The starting design was a 91-residue minibinder set against a stress-response A/B barrel domain-containing protein from leotiomyceta.

Target sequence: MPITRVTLFKVPEEEHRQQLLAMYKTMAQDALKDGKPYIRSVRAGSTFDDQRRQGYTLAVVSEFDSVDDMNYYDNDCKAHANLKVVAKNVHQGVMMTFFESVTN

Starting binder: QEEWDELKDKVKKMYAILKALYKEAKKKNDKEAEKAAKKLFKYFKILQNMIKKDPGDSEDPEEAYEMLEFLEREKQRLMQKFSNNDDDDYF

Folding the sequences together gives this model.
Amino acid sequence: MPITRVTLFKVPEEEHRQQLLAMYKTMAQDALKDGKPYIRSVRAGSTFDDQRRQGYTLAVVSEFDSVDDMNYYDNDCKAHANLKVVAKNVHQGVMMTFFESVTN
Amino acid sequence: QEEWDELKDKVKKMYAILKALYKEAKKKNDKEAEKAAKKLFKYFKILQNMIKKDPGDSEDPEEAYEMLEFLEREKQRLMQKFSNNDDDDYF
Repeated sequence: MPITRVTLFKVPEEEHRQQLLAMYKTMAQDALKDGKPYIRSVRAGSTFDDQRRQGYTLAVVSEFDSVDDMNYYDNDCKAHANLKVVAKNVHQGVMMTFFESVTN
Repeated sequence: QEEWDELKDKVKKMYAILKALYKEAKKKNDKEAEKAAKKLFKYFKILQNMIKKDPGDSEDPEEAYEMLEFLEREKQRLMQKFSNNDDDDYF
């Protein structure tokens, strides 16, 4: 039932990465559903310079209570809409996937 | 003071959003949206000047928060113009 979401961005400019990270830093607080925070957790950071990162310079792991909450995040959440407009202008590639964890 | 630090953080994020909206309007050759984005930057500069002053602990940031709320509403109007294109990225 809980959903884990992994989003990787290719964001070559550090200034752009810091802009996105600032938004992610407060996303769990800023994202509201019916006036209340609904995202279980958001963890984000610049990736270390490792050959295996394949140009993905920013990583985000977020957790939602349900697919319905994740759909709200994608379709209705104003805090996420703000992030998307910025990300759209600065990224050179993105991968997103989500799953129910078989651990914890 | 914590209120001023929080306000400065919100203003920094607003700048990033306004810049992105302006770039989007130019990219789409949407002259009306470009003009609207430029107008928002004008008001944003007023807000930026409000928080640039060294207000001290006794200053009340109420006027700056009111300007921020105005900018949030107008920014949302502009964002809605672009969201009607069914060109959403999923991330």

All structures and binding changes here were predicted by a model, not measured.

The binder's first and third helices lay against a helical face of the target. From helix 1, K13 hydrogen-bonded to target T26, I17 rested on target M23 and N82, A20 nestled against target V85, V86 and N89, and E24 formed a salt bridge with target K88. Helix 3 contributed K75 and M79 around target N82. At the end of the binder's tail, F91 sat among target F9, K84, A87, H91 and V94.

Each mutant was compared with the reference, meaning the best design up to that point.

## Mutant 1: E6Y, K10S and M79V

With E6Y, K10S and M79V, the binder's predicted affinity for the target rose. Binder positions 6 and 10 made no lasting contact before or after. Methionine at 79 had spanned target A81, N82 and V85, whereas the shorter valine touched only A81, and binder Q76 now met target K78. A smaller side chain may have let helix 3 settle differently, but no single swap could be credited. All three were carried forward in the new reference.

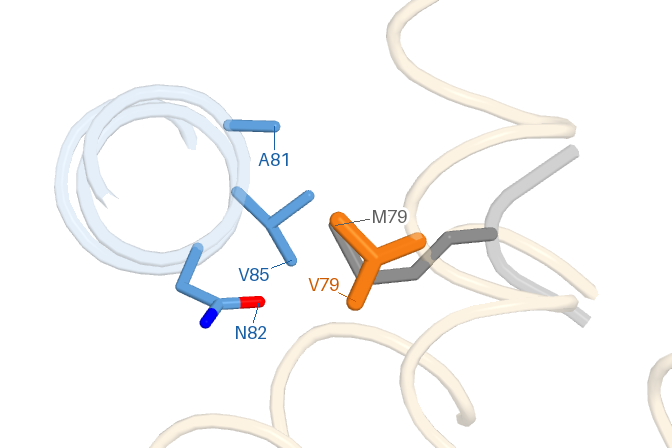
M79V is shown with the old side chain in gray, the new one in orange, and target A81, N82 and V85 in blue. Here and below, any dashes link polar atoms that lie close in one sampled model; the text follows the consensus of the predictions, so the two can differ.

## Mutant 2: I17Y and F82Q

The outcome of I17Y and F82Q for predicted engagement of the target was a large loss. Binder I17 had fitted against target M23, N82 and V86, while F82 only grazed target K88. The model could not place the mutant reliably, leaving no new contacts to examine. Tyrosine may have been too bulky for the isoleucine's place, though the second swap could have contributed.

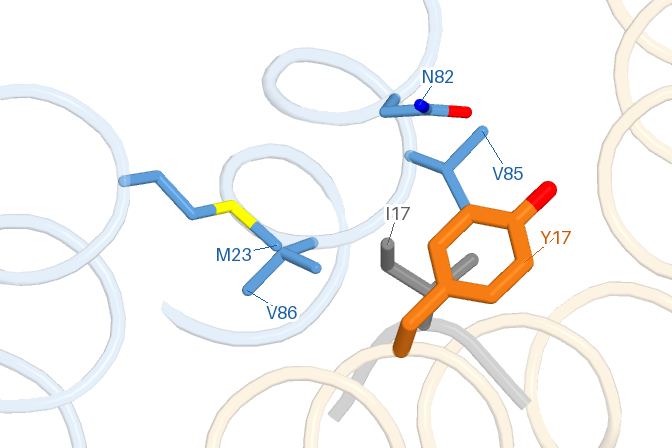
I17Y is shown beside target M23, N82, V85 and V86.

## Mutant 3: K23T and F91V

Computed against the reference, K23T with F91V came out roughly flat for binding. Threonine kept the lysine's contact with target N89. Valine at 91 held on to target F9, K84 and A87 but lost K88, H91 and V94. Its backbone gained a hydrogen bond to target R5, and binder E24 leaned on target K88, perhaps making up for the missing ring. Neither swap was kept.

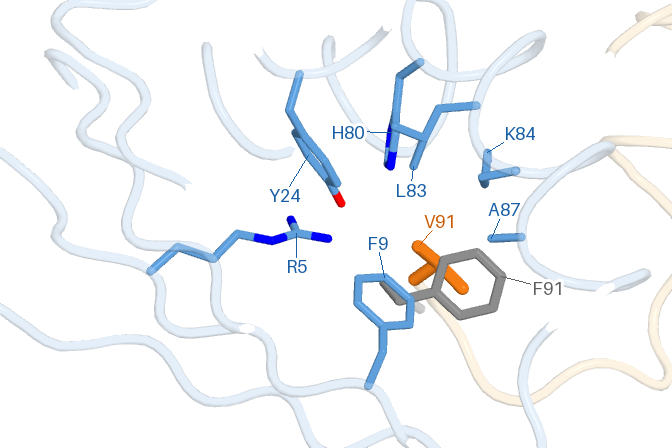
F91V is shown among target residues including R5, F9, K84 and A87.

## Mutant 4: D89I

According to the model, D89I likely had little effect on binding. The aspartate's salt bridge to target K88 disappeared, and the isoleucine merely brushed target R5 and M96, while binder D88 came against target K84. The tail seemed able to rearrange and do without that charge pair. The reference stood.

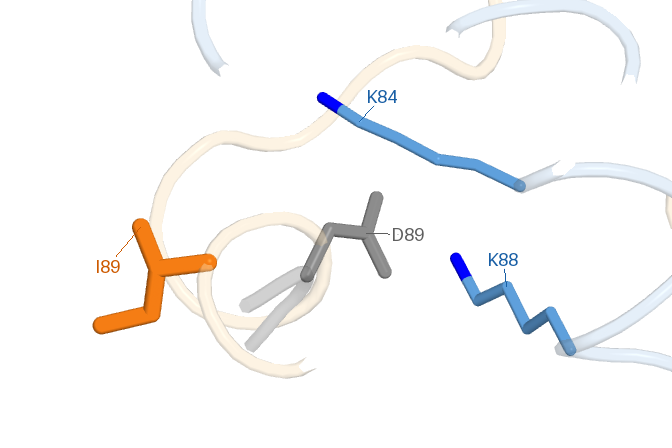
D89I is shown with target K84 and K88.

## Mutant 5: I17W, K23E and D89N

With I17W, K23E and D89N, predicted affinity fell sharply, and the swaps were dropped. In the reference, binder I17 lay on target M23, N82 and V86, binder K23 touched target N89, and binder D89 paired with target K88. No dependable arrangement emerged for the mutant. Another large aromatic at 17 suggested crowding, although the two charge changes clouded that reading.

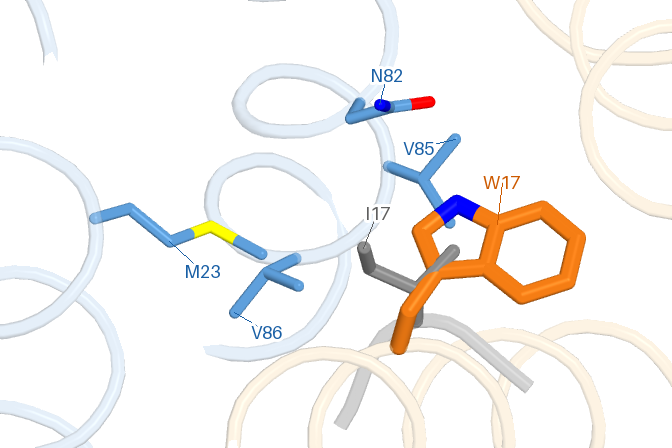
I17W is shown beside target M23, N82, V85 and V86.

## Mutant 6: E24Q

E24Q brought essentially no change in modelled engagement of the target. The glutamate's salt bridge with target K88 gave way to a hydrogen bond from glutamine to target N89. Binder K23 lost its contact with that asparagine, while binder V79 and S83 picked up target N82 and A81, respectively. A neutral polar group apparently served as well as a charge here, and the reference kept E24.

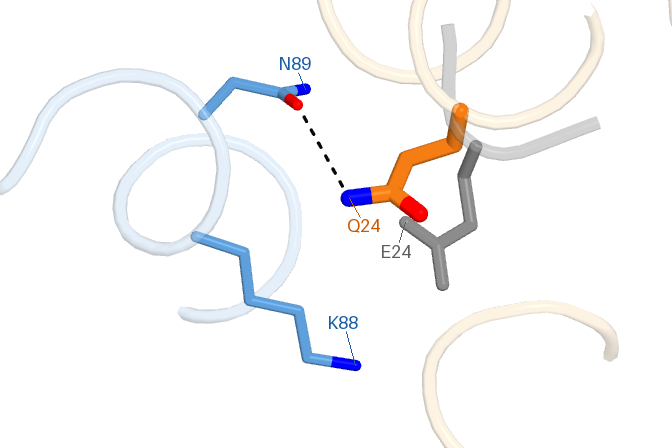
E24Q is shown with target K88 and N89.

## Mutant 7: I17M and F91L

Set against the reference, I17M with F91L was strongly negative for computed binding. Methionine at 17 kept target N82 and V86 but exchanged M23 for V85. Leucine at 91 retained most of the phenylalanine's neighbors, losing target H91 and adding backbone hydrogen bonds to target R5 and H80. Binder D88 also gained target K84 and K88.

These contacts did not readily explain so large a drop. Since position 91 had accepted valine in mutant 3, the swap at 17 was the likelier cause. Both were discarded.

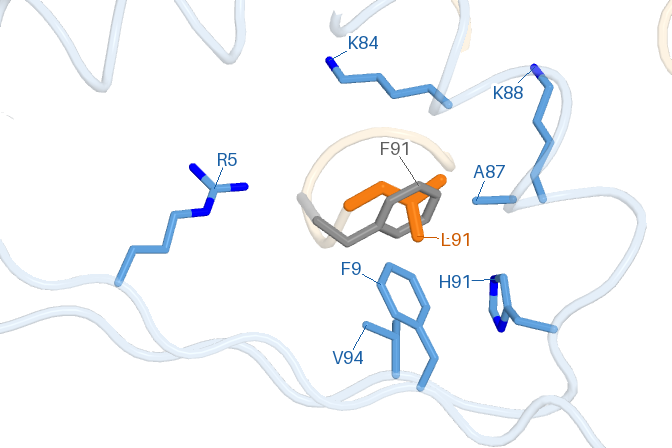
F91L is shown among target R5, F9, K84, A87, K88, H91 and V94.

## Mutant 8: K19L, D89I and Y90M

By the model's account, K19L, D89I and Y90M likely left binding about where it was. Binder position 19 lost a faint contact with target Q19. Isoleucine at 89 gave up the salt bridge to target K88 and lay against target D74, and methionine at 90 only skimmed the target, as tyrosine had. The backbone of binder F91 gained a hydrogen bond to target R5. The new hydrophobic side chains seemed to find little to bury themselves in, and none was retained.

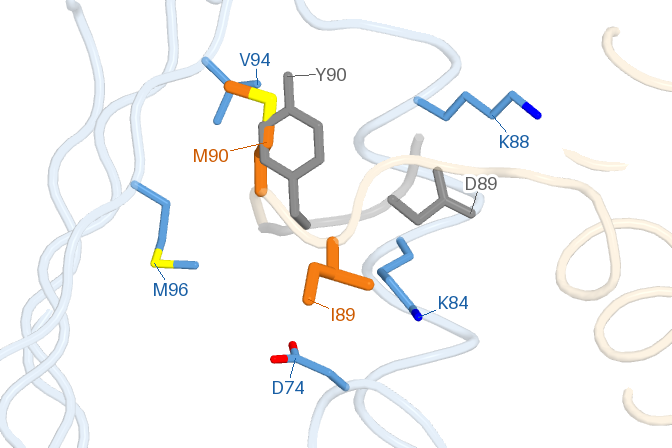
D89I and Y90M are shown with target D74, K84, K88, V94 and M96.

## Mutant 9: K13R

With K13R, the binder's expected affinity fell. Lysine had touched target M23, hydrogen-bonded to T26 and formed a salt bridge with D30. Arginine lay on target A22 and M23 and made neither polar interaction, and a new contact between binder D89 and target K88 evidently did not compensate. Keeping the positive charge did not preserve its pairing, perhaps because arginine's broad tip needed a different geometry. The swap was dropped.

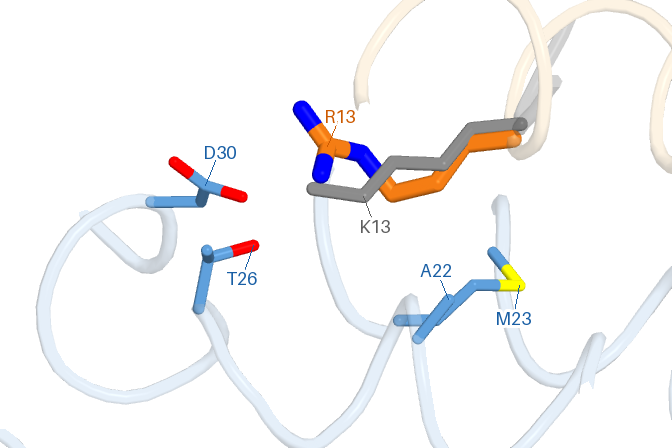
K13R is shown beside target A22, M23, T26 and D30.

## Mutant 10: K13R and Y90L

The result of K13R and Y90L for predicted engagement was a loss. This time arginine replaced the lysine's contacts with just a glancing approach to target D30. Leucine at 90 remained peripheral, near target M96, and binder F91 gained a backbone hydrogen bond to target R5. Because K13R alone had lowered predicted binding, it probably accounted for this decline too. The reference was unchanged.

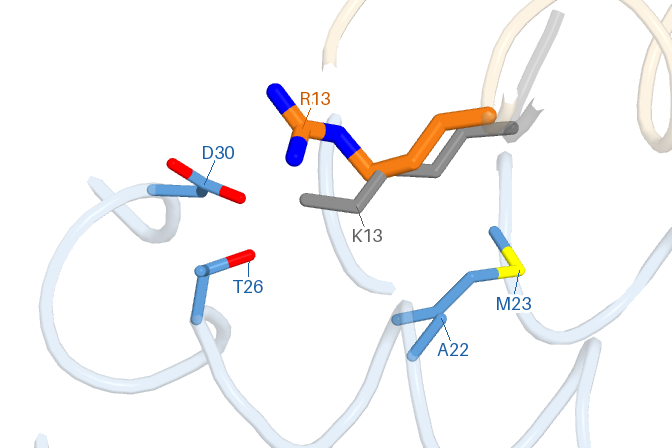
K13R is shown with target A22, M23, T26 and D30.

## Mutant 11: F82S

Compared with the reference, F82S was about flat for computed binding. The phenylalanine had hardly reached target K88, whereas serine hydrogen-bonded to it, and binder V79 gained contact with target V85. The ring at 82 therefore appeared dispensable, but the new hydrogen bond brought no clear benefit, and the swap was not kept.

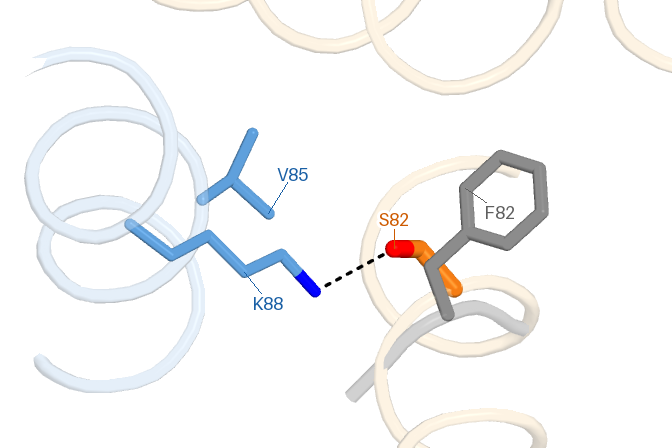
F82S is shown with target V85 and K88.

## Mutant 12: I17M and F82S

The model indicated that I17M with F82S likely diminished binding greatly. It found no trustworthy placement for the binder, so the fate of I17's contacts with target M23, N82 and V86 could not be traced. F82S alone had been neutral, which pointed to I17M. Methionine is hydrophobic too, but longer and more flexible, so this site probably depended on isoleucine's compact, branched shape. The pair was set aside.

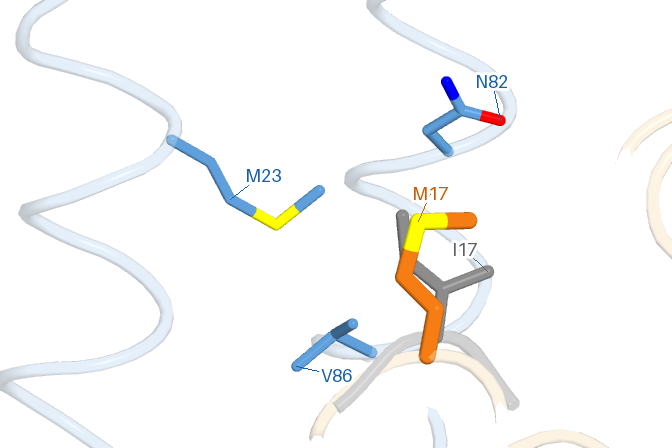
I17M is shown beside target M23, N82 and V86.

## Mutant 13: V79E and N85A

With V79E and N85A, predicted affinity dropped steeply. Binder V79 had rested on target A81, while binder N85 had no consistent partner, and the mutant's position on the target was uncertain. Pressing a carboxylate against a nonpolar patch would carry a desolvation cost, making V79E the plausible cause, although it was not tested alone. Neither swap went forward.

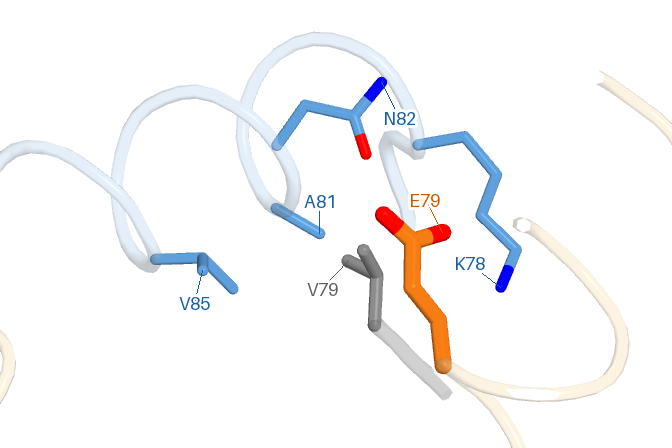
V79E is shown with target K78, A81, N82 and V85.

## Mutant 14: K23H

For modelled engagement of the target, K23H made no real difference. Histidine lay against target N89 just as lysine had, and as threonine had in mutant 3. This contact seemed to need neither a long side chain nor a full positive charge. The reference retained lysine.

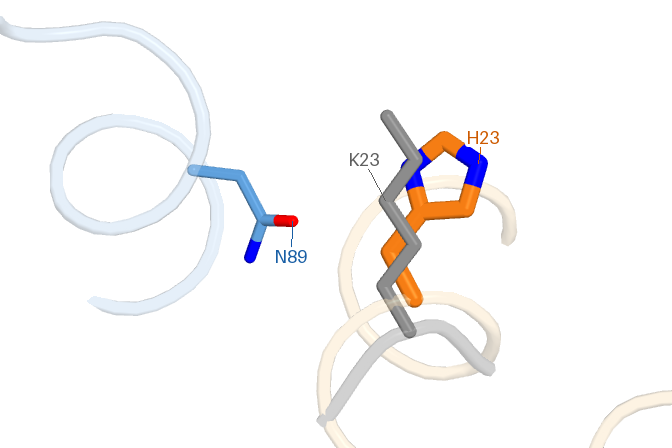
K23H is shown beside target N89.

## Mutant 15: K13N

Computed against the reference, K13N was positive for binding. Asparagine kept the contact with target M23 but gave up the lysine's bonds to target T26 and D30. The neighboring binder K12 stepped in, lying against T26 and forming a salt bridge with D30, while binder E24 added packing against target K88.

Arginine had also lost those bonds, but without any such replacement. The shorter asparagine may have left room for K12 to take over, a reminder to look beyond the swapped residue. This mutant became the reference.

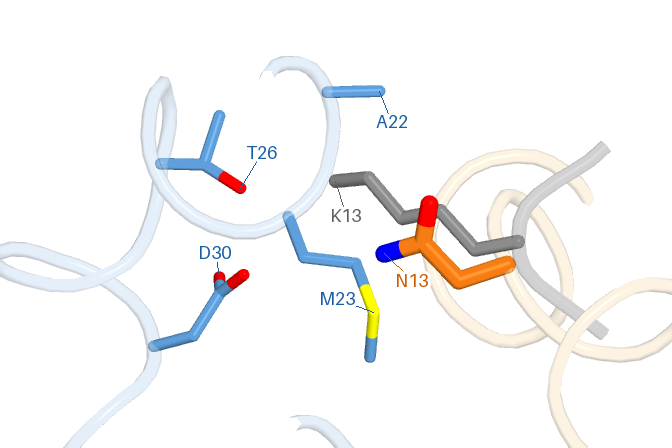
K13N is shown with target A22, M23, T26 and D30.

## Mutant 16: A20T and Y90D

Judging by the model, A20T with Y90D likely weakened binding severely. Binder A20 had sat against target V85, V86 and N89, whereas Y90 only brushed target R5 and M96. The mutant gave no convincing complex. Threonine's branch may not have fitted where a methyl group had, though extra negative charge in the acidic tail could also have mattered. Both swaps were dropped.

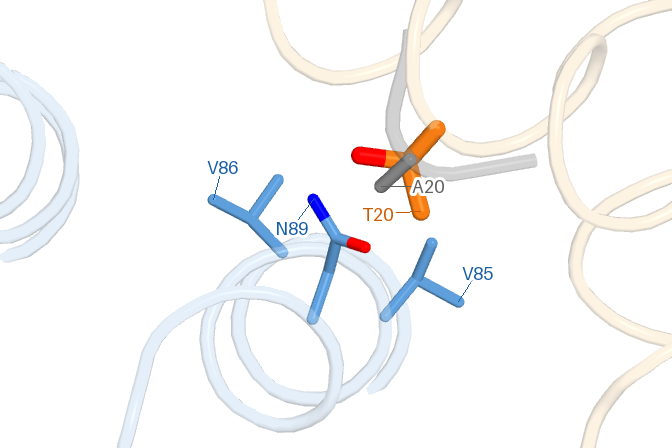
A20T is shown beside target V85, V86 and N89.

## Mutant 17: Q76H

With Q76H, expected affinity stayed about where it was. Histidine preserved the glutamine's contact with target K78, while binder K75 lost its hydrogen bond to target N82. That bond apparently counted for little in this setting. The reference kept Q76.

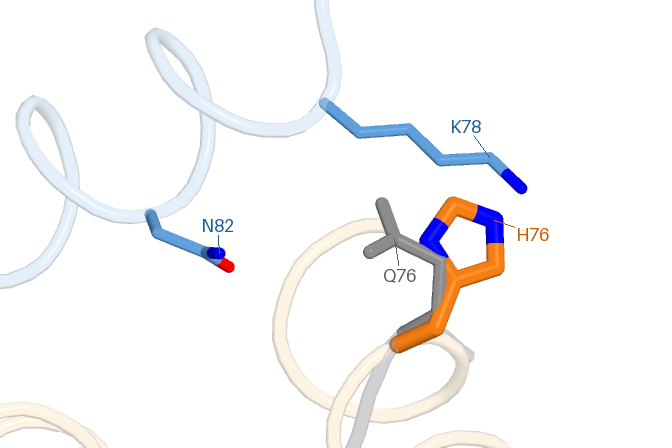
Q76H is shown with target K78 and N82.

## Mutant 18: S83L and D89I

The outcome of S83L and D89I for predicted engagement was an improvement. Serine at binder position 83 had scarcely reached target A81 and V85, but leucine settled against target A81 and K84. Binder position 89 stayed at the fringe, near target K84. Elsewhere, binder K19 gained a salt bridge with target E15, while binder L21 and V79 lost contact with target V85.

Leucine suits an alanine's methyl group and a lysine's hydrocarbon stem, and D89I alone had been neutral on an earlier reference. S83L was thus the likelier contributor, though it was never tried alone. Both swaps were kept.

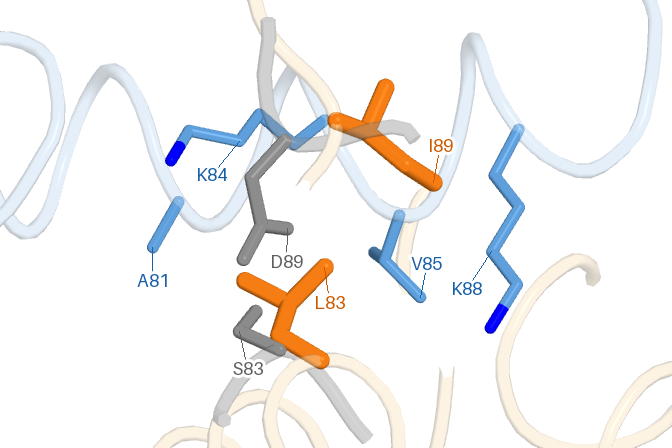
S83L and D89I are shown with target A81, K84, V85 and K88.

## The resulting design

Mutant 18 was the best design overall. It carried E6Y, K10S, K13N, M79V, S83L and D89I, and was predicted to bind far better than the start, with a confidently modelled interface.

Final binder: QEEWDYLKDSVKNMYAILKALYKEAKKKNDKEAEKAAKKLFKYFKILQNMIKKDPGDSEDPEEAYEMLEFLEREKQRLVQKFLNNDDDIYF

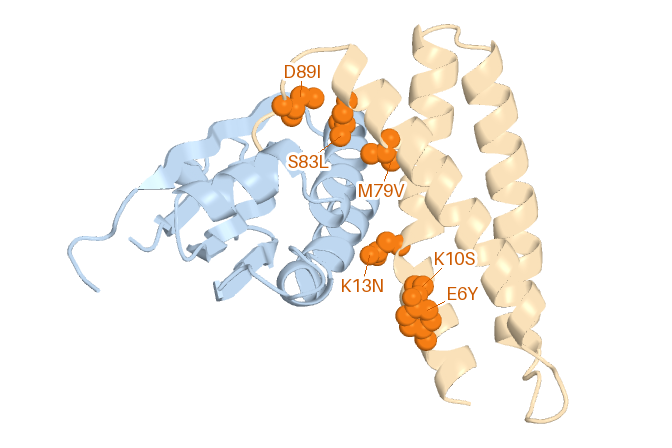
The final complex is shown with the target in pale blue, the binder in pale orange, and side chains that differ from the start as orange spheres.

## What this target wanted

The predictions favored compact nonpolar side chains at the center of binder helix 1: isoleucine at 17 against target M23 and N82, and alanine at 20 against target V86 and N89. Nearby, they preferred a short asparagine at 13, with binder K12 supplying the charge for target D30. On helix 3, the favored designs placed valine at 79 and leucine at 83 over target A81, though each arrived alongside other swaps.

The edges were more forgiving. Binder position 91 held a hydrophobic side chain against target F9 and A87, with phenylalanine or valine both compatible with predicted binding. Position 24 took glutamate or glutamine near target K88 and N89, and binder positions 23, 76, 82 and 89 each tolerated a single swap without clear gain.

The predictions argued against arginine at 13 and against aromatics or methionine at 17. With less certainty, because the swaps came in pairs, they also disfavored enlarging A20 or placing a negative charge at 79.